Sequence changes in a nanobody against an S24 family peptidase

Target, the S24 family peptidase from Fulvimarina endophytica: MIEVVGDSMDPTIRDGDVLLIRHDRTTLQATIGNVIVLTLDDLLYVKRLQGSDQGDMLLTSDNEFYTPIRIPRREWDERVRIHGLAFWHGGSIRKR

Starting nanobody, numbered sequentially rather than by an antibody scheme: QVQLVESGGGLVQAGGSLRLSCAASGRISSNYQMGWFRQAPGKERESVAAIDYDGDYTHYADSVKGRFTISRDNSKNTVYLQMNSLKPEDTAVYYCAALSQLVVSRGREGDYWGQGTQVTVSS

The two are predicted to dock like this:
């Protein structure tokens, strides 16, 4: 489980939501189009993976105000570790 | 700690132009993007424009597309908002922000915000 901070995946995943991650799908081809949990350059991200396993990859935020991160395919294997897919999210009830 | 300082606000006639600047103290990590927000009296703060760390991608609110341009100068650690064809509805306090792309609390320093600069567009 991962608790989300910030609004970069809004409205899909909101600040304070908790993610459930499946770890049985971690290859590029199995994860394209999905919200994934990944390490990029030793930092942990939650992003939507765009692209194909042959071209440059884009990590996007569902909140369009957050700009894409482009990673050349040749750099992917050394810079990125995919930890799994986010398949469920839930929010805590908070006083506002 | 990073501090953001906006400048370039002021009073301008409708149809005019202003250029806002946002100077950052210290190095901003590559997991941040820069953005401009605005807040008019009695309204919620809204996003205006964003630019990624490298300057390769930008995003604009629909209300400002074609009129505003975000850019950055790597040598000056500064982000700009060129505002053309200004309208009275652009009147607001404009804030610069450094927004973290990280979504987990461990290792996340949070977002940085400037104090704001007033832009007033008279009809």
């Amino acid at each position: 489980m991962i608790e989300v901070v910030g609004d970069s995946m809004d409205p899909t995943i909101r600040d304070g939501d908790v993610l459930l991650i499946r770890h049985d799908r971690t290859t590029l081809q199995a994860t394209i189009g999905n919200v994934i949990v990944l390490t990029l350059d030793d930092l942990l991200y939650v992003k939507r993976l765009q692209g194909s396993d042959q071209g440059d990859m884009l990590l996007t935020s569902d909140n369009e105000f957050y700009t894409p991160i482009r990673i050349p395919r040749r750099e992917w294997d050394e810079r990125v570790r995919i930890h799994g897919l986010a398949f469920w999210h839930g929010g805590s009830i908070r006083k506002r | 700690q990073v501090q953001l300082v906006e400048s370039g606000g002021g009073l301008v006639q409708a149809g005019g132009s202003l250029r806002l600047s946002c100077a950052a103290s210290g190095r901003i990590s590559s997991n941040y993007q820069m953005g401009w927000f605005r807040q008019a009296p009695g309204k919620e703060r809204e996003s205006v424009a964003a630019i990624d760390y490298d300057g390769d991608y930008t995003h604009y609110a629909d209300s400002v597309k074609g009129r505003f341009t975000i850019s950055r100068d790597n040598s000056k650690n500064t982000v700009y908002l060129q505002m053309n064809s200004l309208k009275p509805e652009d009147t607001a306090v404009y804030y610069c922000a450094a927004l973290s792309q990280l979504v987990v609390s461990r290792g996340r320093e949070g977002d940085y915000w400037g104090q704001g600069t007033q832009v007033t567009v008279s009809s």

All structures and all effects of sequence changes described here are computational predictions, not measurements.

1. Ala50→Ser + Asp52→Trp. In the starting binder, these CDR2 residues rest against target Phe65 and Thr67, respectively. The modelled interaction gets much weaker, and the starting design is kept. The candidate cannot be placed reliably on the target, so there are no new contacts to interpret. Tryptophan may be too bulky for the space beside Thr67, but its effect cannot be separated from that of the serine.

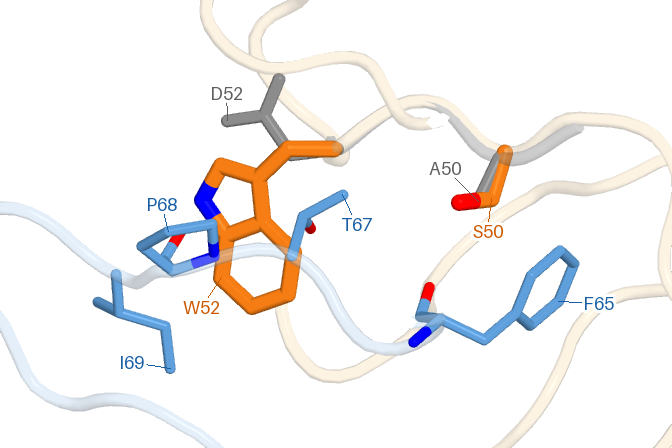
Ala50→Ser + Asp52→Trp laid onto the earlier pose near target Phe65 and Thr67, with old side chains gray, new ones orange and target residues blue. Dashes in these pictures mark polar contacts in a single prediction; the description keeps to bonds found in a majority of the models.

2. Leu102→Met. This CDR3 leucine lies against target Leu43 and Tyr45. The modelled interaction is essentially unchanged, so the change is not kept. Methionine touches the same pair, while binder Gln101 gains a backbone hydrogen bond to target Lys47 and contact with target Ile69. One nonpolar side chain appears to substitute for another of similar size.

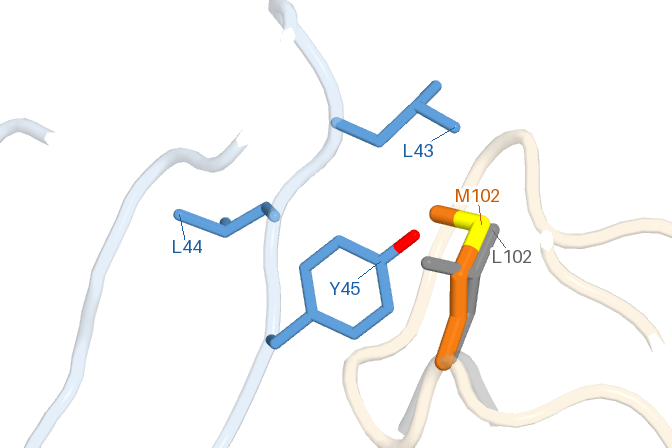
Leu102→Met beside target Leu43, Leu44 and Tyr45.

3. Gly35→Ser + Leu102→Asp. Gly35 in CDR1 only grazes target Phe65, and Leu102 meets target Leu43 and Tyr45. The modelled interaction gets stronger, making this the best design so far. Both new residues keep their predecessors' contacts. Binder Gln101 adds hydrogen bonds to target Lys47 and Thr67, binder Ala61 meets Phe65 in place of Phe37 and Ala50, and binder His59 loses its hydrogen bond to target Glu64. A small shift in seating may favor the Gln101 network, though neither change can be credited alone.

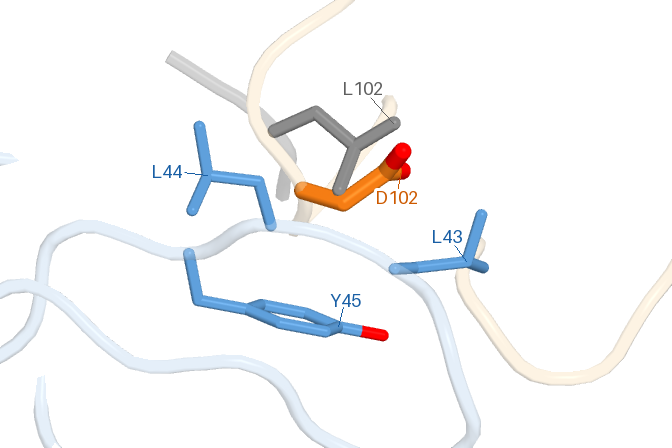
Leu102→Asp beside target Leu43, Leu44 and Tyr45.

4. Ala50→Met + Asp102→Val. Ala50 now just brushes target Phe65 and Thr67, while Asp102 lies against target Leu43 and Tyr45. This pair makes the modelled interaction much weaker and is dropped. Methionine contacts target Phe65, Tyr66 and Thr67, and valine keeps the aspartate's partners. Contacts disappear elsewhere, including the backbone hydrogen bond from binder Gln101 to target Lys47. Either the longer methionine or the branched valine could be displacing neighboring residues.

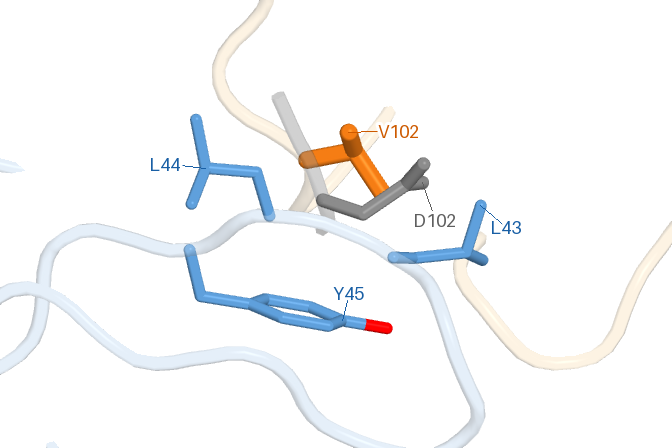
Asp102→Val beside target Leu43, Leu44 and Tyr45.

5. Tyr57→Pro. The CDR2 tyrosine spans target Thr67, Pro68 and Arg70. With proline, the modelled interaction is much weaker than in the best design so far, and no dependable pose emerges. Proline removes a broad aromatic surface and restricts the backbone, and either effect could unsettle this part of the interface.

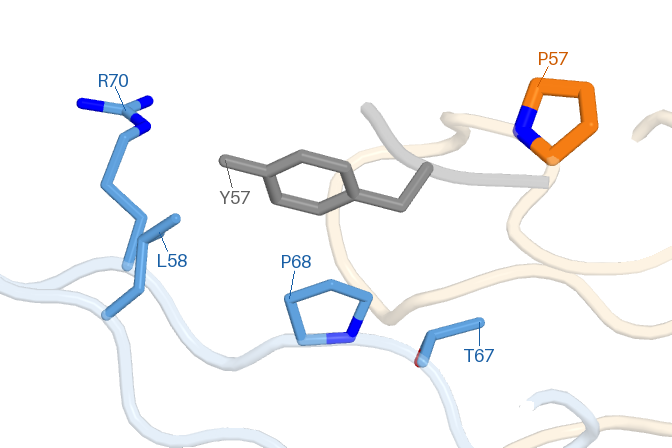
Tyr57→Pro laid onto the earlier pose near target Thr67, Pro68 and Arg70.

6. Tyr53→Trp + Asp102→Ala. Tyr53 in CDR2 has no consistent partner, and Asp102 touches target Leu43 and Tyr45. The modelled interaction holds about level, and candidate 3 remains the best design so far. Tryptophan likewise finds no lasting contact. Alanine keeps both neighbors, although binder Gln101 loses its backbone hydrogen bond to target Lys47. This suggests that a negative charge at position 102 is not essential.

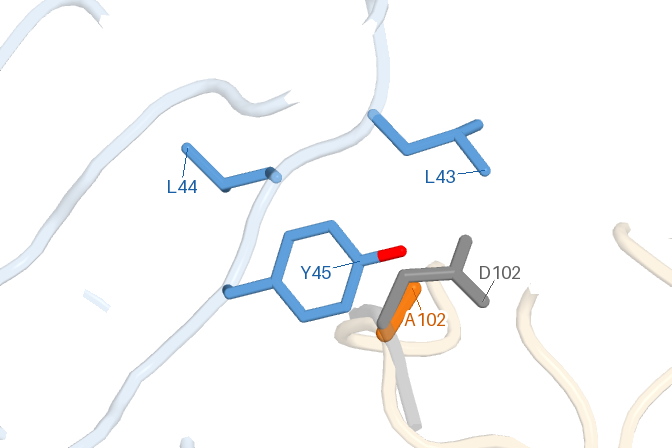
Asp102→Ala beside target Leu43, Leu44 and Tyr45.

7. Leu99→Tyr + Val103→Ile. In CDR3, Leu99 touches target Tyr66, while Val103 lies along target Leu44, Tyr45 and Val46 and pairs its backbone with that of Leu44. The modelled interaction weakens, and neither change is kept. Tyrosine retains the Tyr66 contact and adds a hydrogen bond to the target's Phe65 backbone, but isoleucine holds on to Leu44 alone. Binder Gln101 again loses its backbone bond to target Lys47. Extra bulk at either position may spoil the loop's fit.

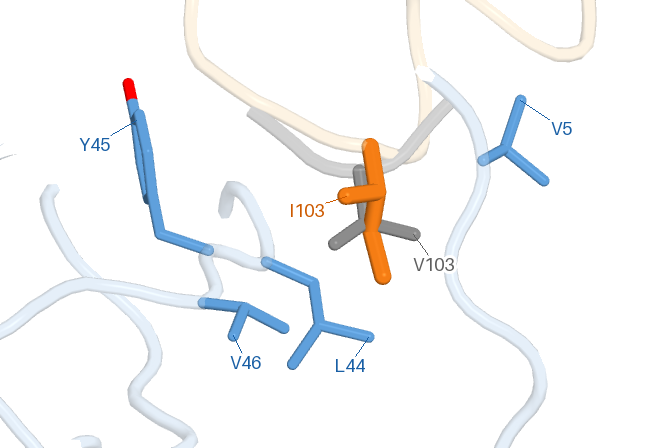
Val103→Ile among target Val5, Leu44, Tyr45 and Val46.

8. Asp52→Arg + Tyr57→Lys. Both original residues touch target Thr67, and the tyrosine also reaches target Pro68 and Arg70. The result is a much weaker modelled interaction, with no trustworthy placement of the binder. Making CDR2 more positive near Arg70 could cause repulsion, but losing the tyrosine ring or crowding position 52 is also a plausible cause.

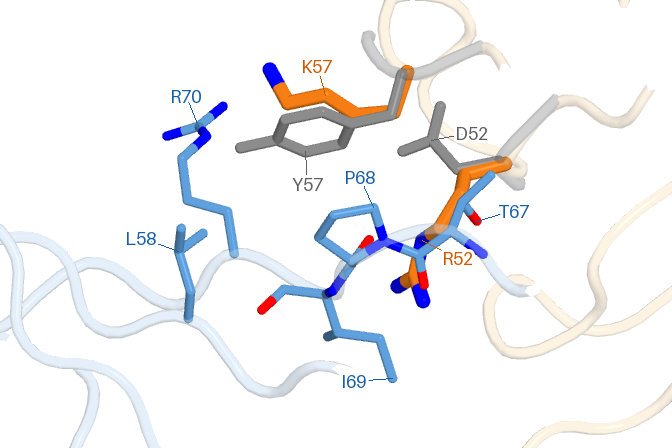
Asp52→Arg + Tyr57→Lys laid onto the earlier pose near target Thr67, Pro68 and Arg70.

9. Tyr57→Ser. The ring covering target Thr67, Pro68 and Arg70 gives way to a short side chain that also carries a hydroxyl. The modelled interaction becomes much weaker. Serine only skims Thr67 and Pro68, binder Asp52 loses Thr67, and binder His59 and Ala61 lose target Phe65. Tyrosine's reach probably helps seat the surrounding residues in a way that a hydroxyl alone cannot.

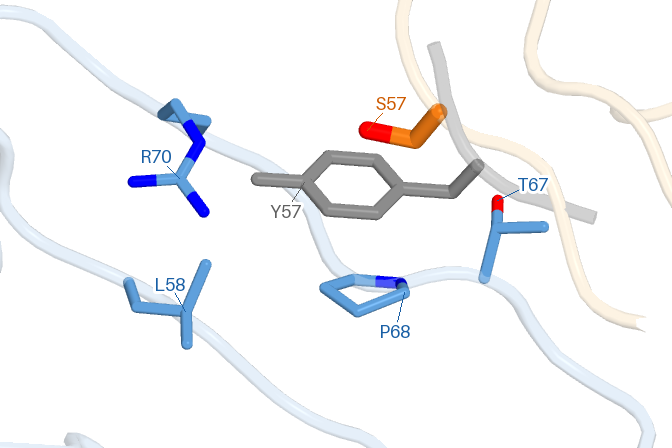
Tyr57→Ser near target Thr67, Pro68 and Arg70.

10. Ile51→Ser + Gln101→Asp. Ile51 in CDR2 scarcely reaches target Thr67. Gln101 in CDR3 hydrogen-bonds to target Lys47 and Thr67 and touches target Tyr45 and Ile69. Together the changes leave the modelled interaction much weaker. On the target, aspartate finds a salt bridge with Lys47, a hydrogen bond to Ser61 and contacts with Ser8, Tyr45 and Tyr66, but the Thr67 bonds are gone. The salt bridge may not repay that loss, or removing isoleucine may loosen the nonpolar support beneath CDR2.

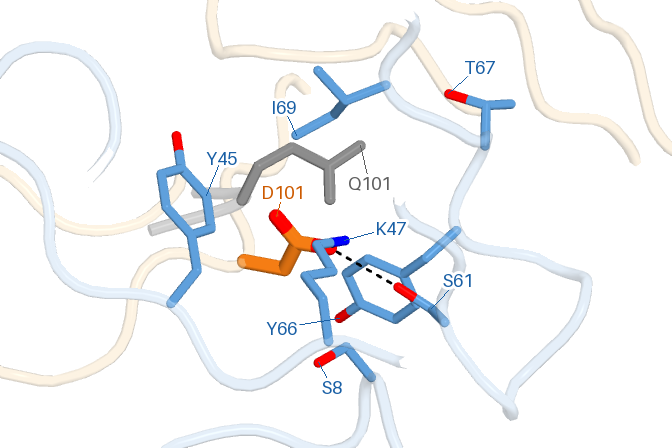
Gln101→Asp among target Tyr45, Lys47, Ser61, Tyr66 and Thr67.

11. Tyr57→Asp + Asp102→Ala. Tyr57 lies across target Thr67, Pro68 and Arg70, and Asp102 against target Leu43 and Tyr45. There is no appreciable difference in the modelled interaction, so candidate 3 stays. Asp57 still touches Thr67 and Pro68 and forms a salt bridge with Arg70, while alanine preserves the contacts at 102. Charge pairing plausibly compensates for the missing ring.

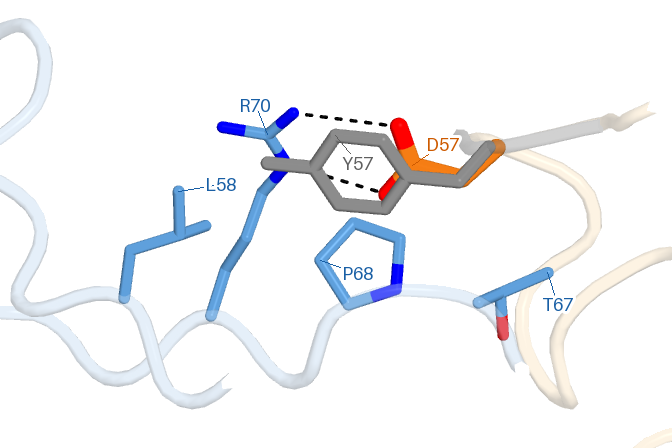
Tyr57→Asp near target Thr67, Pro68 and Arg70.

12. Tyr57→Leu. An aliphatic side chain replaces the aromatic one against target Thr67, Pro68 and Arg70. The modelled interaction gets weaker. Leucine reaches Pro68 and Arg70 but misses Thr67, and binder Val103 loses its packing against target Leu44. Nonpolar bulk seems to do only part of the job, offering neither tyrosine's coverage nor aspartate's charge.

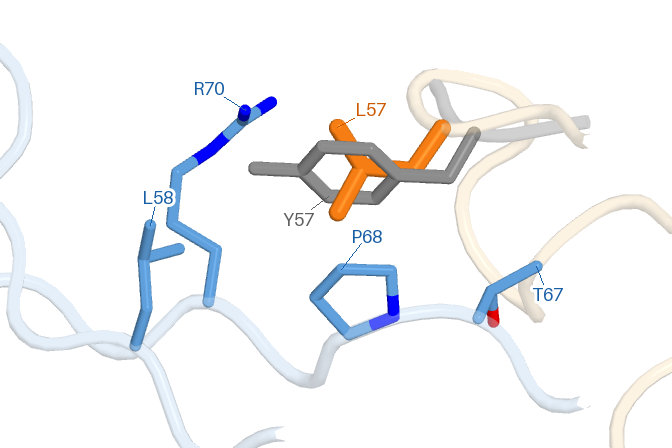
Tyr57→Leu near target Thr67, Pro68 and Arg70.

13. Val103→Asn. Valine sits along the target strand from Leu44 to Val46, with a backbone hydrogen bond to Leu44. The modelled interaction strengthens, and this becomes the best design so far. Asparagine pairs its backbone with target Val5 instead, and hydrogen-bonds to target Ser8 and the backbone of Val46, which it still touches. Binder Val104 gains contacts with target Ile2, Leu44 and Tyr45. An amide can both donate and accept hydrogen bonds, so it probably satisfies polar groups that valine cannot while repositioning its neighbor.

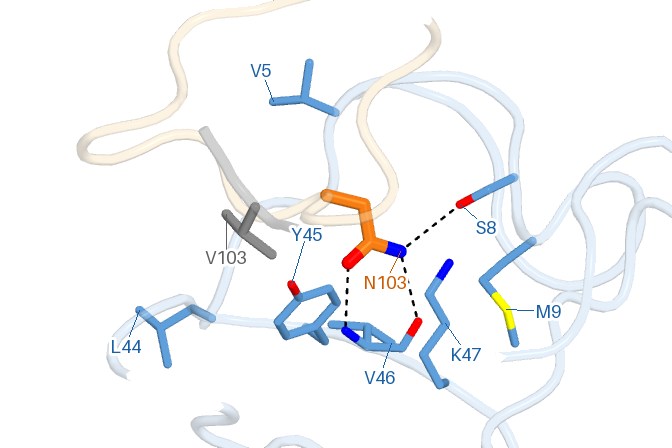
Val103→Asn among target Val5, Ser8, Leu44 and Val46.

14. Tyr57→Ser + Asn103→Gly. Tyr57 covers target Thr67, Pro68 and Arg70, and Asn103 links target Val5, Ser8 and Val46. A much weaker modelled interaction follows. Serine hydrogen-bonds to the Pro68 backbone, glycine keeps only the backbone pairing with Val5, and binder Asp56 loses a salt bridge with Arg70. Tyr57→Ser is already very costly in candidate 9, so the share due to removing the amide is uncertain.

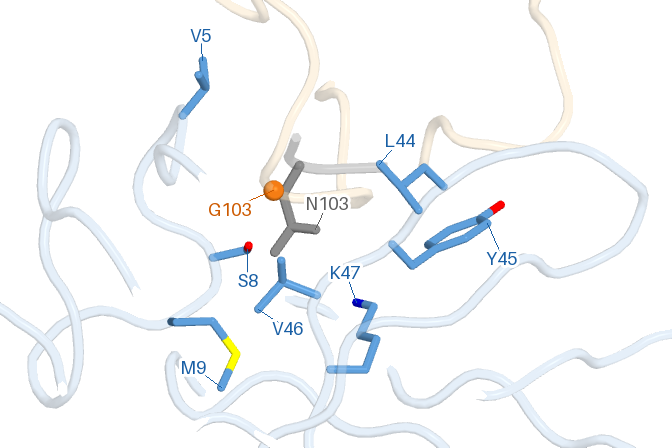
Asn103→Gly among target Val5, Ser8 and Val46.

15. Asn103→Leu. The residue bonded to target Val5, Ser8 and Val46 becomes a nonpolar one of similar size. The modelled interaction comes out weaker, and asparagine stays. Leucine touches target Leu44 and Val46, its backbone pairing returns to Leu44, and binder Val104 loses target Ile2 and Tyr45. This single change suggests that asparagine's hydrogen bonds matter more than the space it fills.

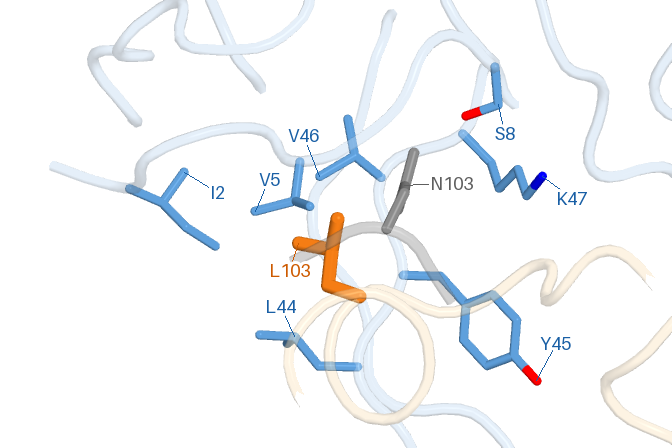
Asn103→Leu among target Ile2, Val5, Ser8, Leu44 and Val46.

16. Ser105→Arg + Arg108→Tyr. Further along CDR3, Ser105 shares a backbone hydrogen bond with target Glu3, and Arg108 leans on target Val5. The modelled interaction grows stronger, and both changes enter the best design so far. Arg105 keeps the backbone bond, lies against Glu3 and Val5, and forms a salt bridge with Glu3. Tyr108 maintains the Val5 contact. The new charge pair is a likely contributor, although neither change is tested alone.

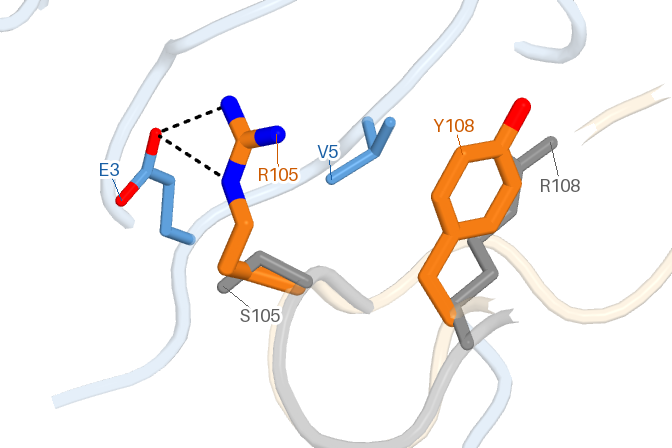
Ser105→Arg + Arg108→Tyr beside target Glu3 and Val5.

17. Ser35→Gly + Asp102→Leu. Ser35 now rests against target Phe65, and Asp102 against target Leu43 and Tyr45. Restoring both starting residues makes the modelled interaction weaker. Glycine has no persistent contact, leucine keeps the same partners, and binder Arg106 loses target Leu44. Since position 102 tolerates several side chains, the loss of serine may matter more, but position 35 is never changed by itself.

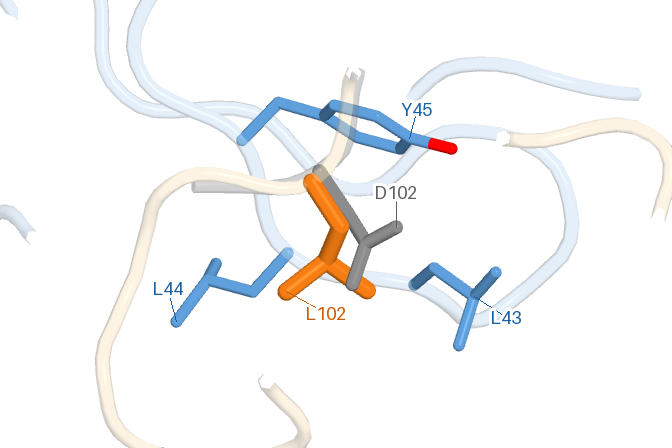
Asp102→Leu beside target Leu43, Leu44 and Tyr45.

18. Asn103→Asp + Tyr108→Phe. Asn103 hydrogen-bonds to target Val5, Ser8 and Val46, and Tyr108 touches Val5. The modelled interaction gets much weaker, and the pair is discarded. Aspartate retains those bonds and adds contact with target Tyr45 and a salt bridge with target Lys47, while phenylalanine has no stable partner. The contacts do not readily explain so large a drop. The cost of burying a charge or the lost Val5 contact at 108 could contribute.

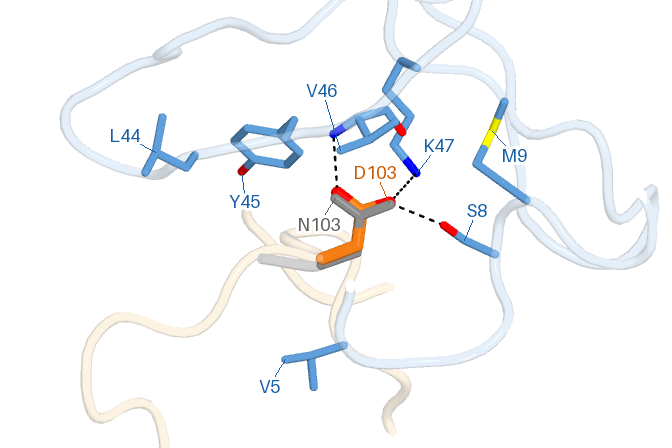
Asn103→Asp among target Val5, Ser8, Tyr45, Val46 and Lys47.

The best design overall is candidate 16, which carries Gly35→Ser + Leu102→Asp + Val103→Asn + Ser105→Arg + Arg108→Tyr. Its modelled interaction is much stronger than the starting design's, and its interface is predicted with confidence.

Final nanobody: QVQLVESGGGLVQAGGSLRLSCAASGRISSNYQMSWFRQAPGKERESVAAIDYDGDYTHYADSVKGRFTISRDNSKNTVYLQMNSLKPEDTAVYYCAALSQDNVRRGYEGDYWGQGTQVTVSS

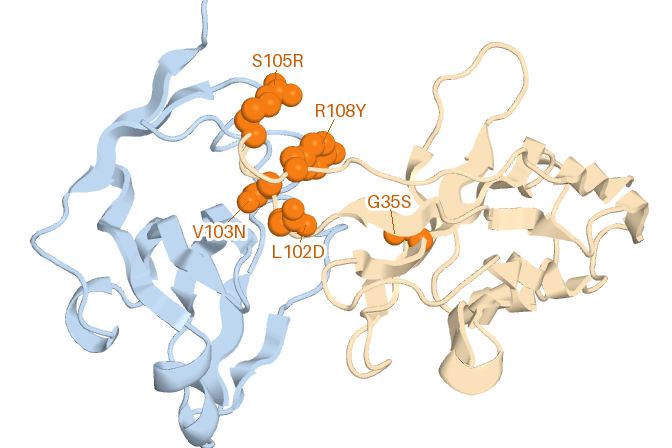
The whole final complex, with the target pale blue, the binder pale orange and side chains that differ from the start as orange spheres.

The predictions favor a CDR3 held to this target by neutral amides. Binder Gln101 links target Lys47 and Thr67, and binder Asn103 links target Val5, Ser8 and Val46, with nonpolar Val104 beside it covering target Ile2, Leu44 and Tyr45. Arg105 facing target Glu3 and Tyr108 on target Val5 are favored as a pair. So are binder Ser35 and Asp102, although position 102 appears fairly permissive.

Around target Phe65 and Tyr66, the favored binder keeps Gln33, Phe37, His59 and Leu99, along with small side chains at 35, 47 and 50. At binder position 57, the predictions prefer tyrosine spanning target Thr67, Pro68 and Arg70, with aspartate a possible alternative.

They disfavor proline, serine or leucine at binder position 57 and leucine at 103. On the less certain evidence of paired changes, they also argue against extra bulk at 50, 52 or 99, positive charge in CDR2 near target Arg70, and aspartate at 101 or 103, even when it forms a salt bridge with target Lys47.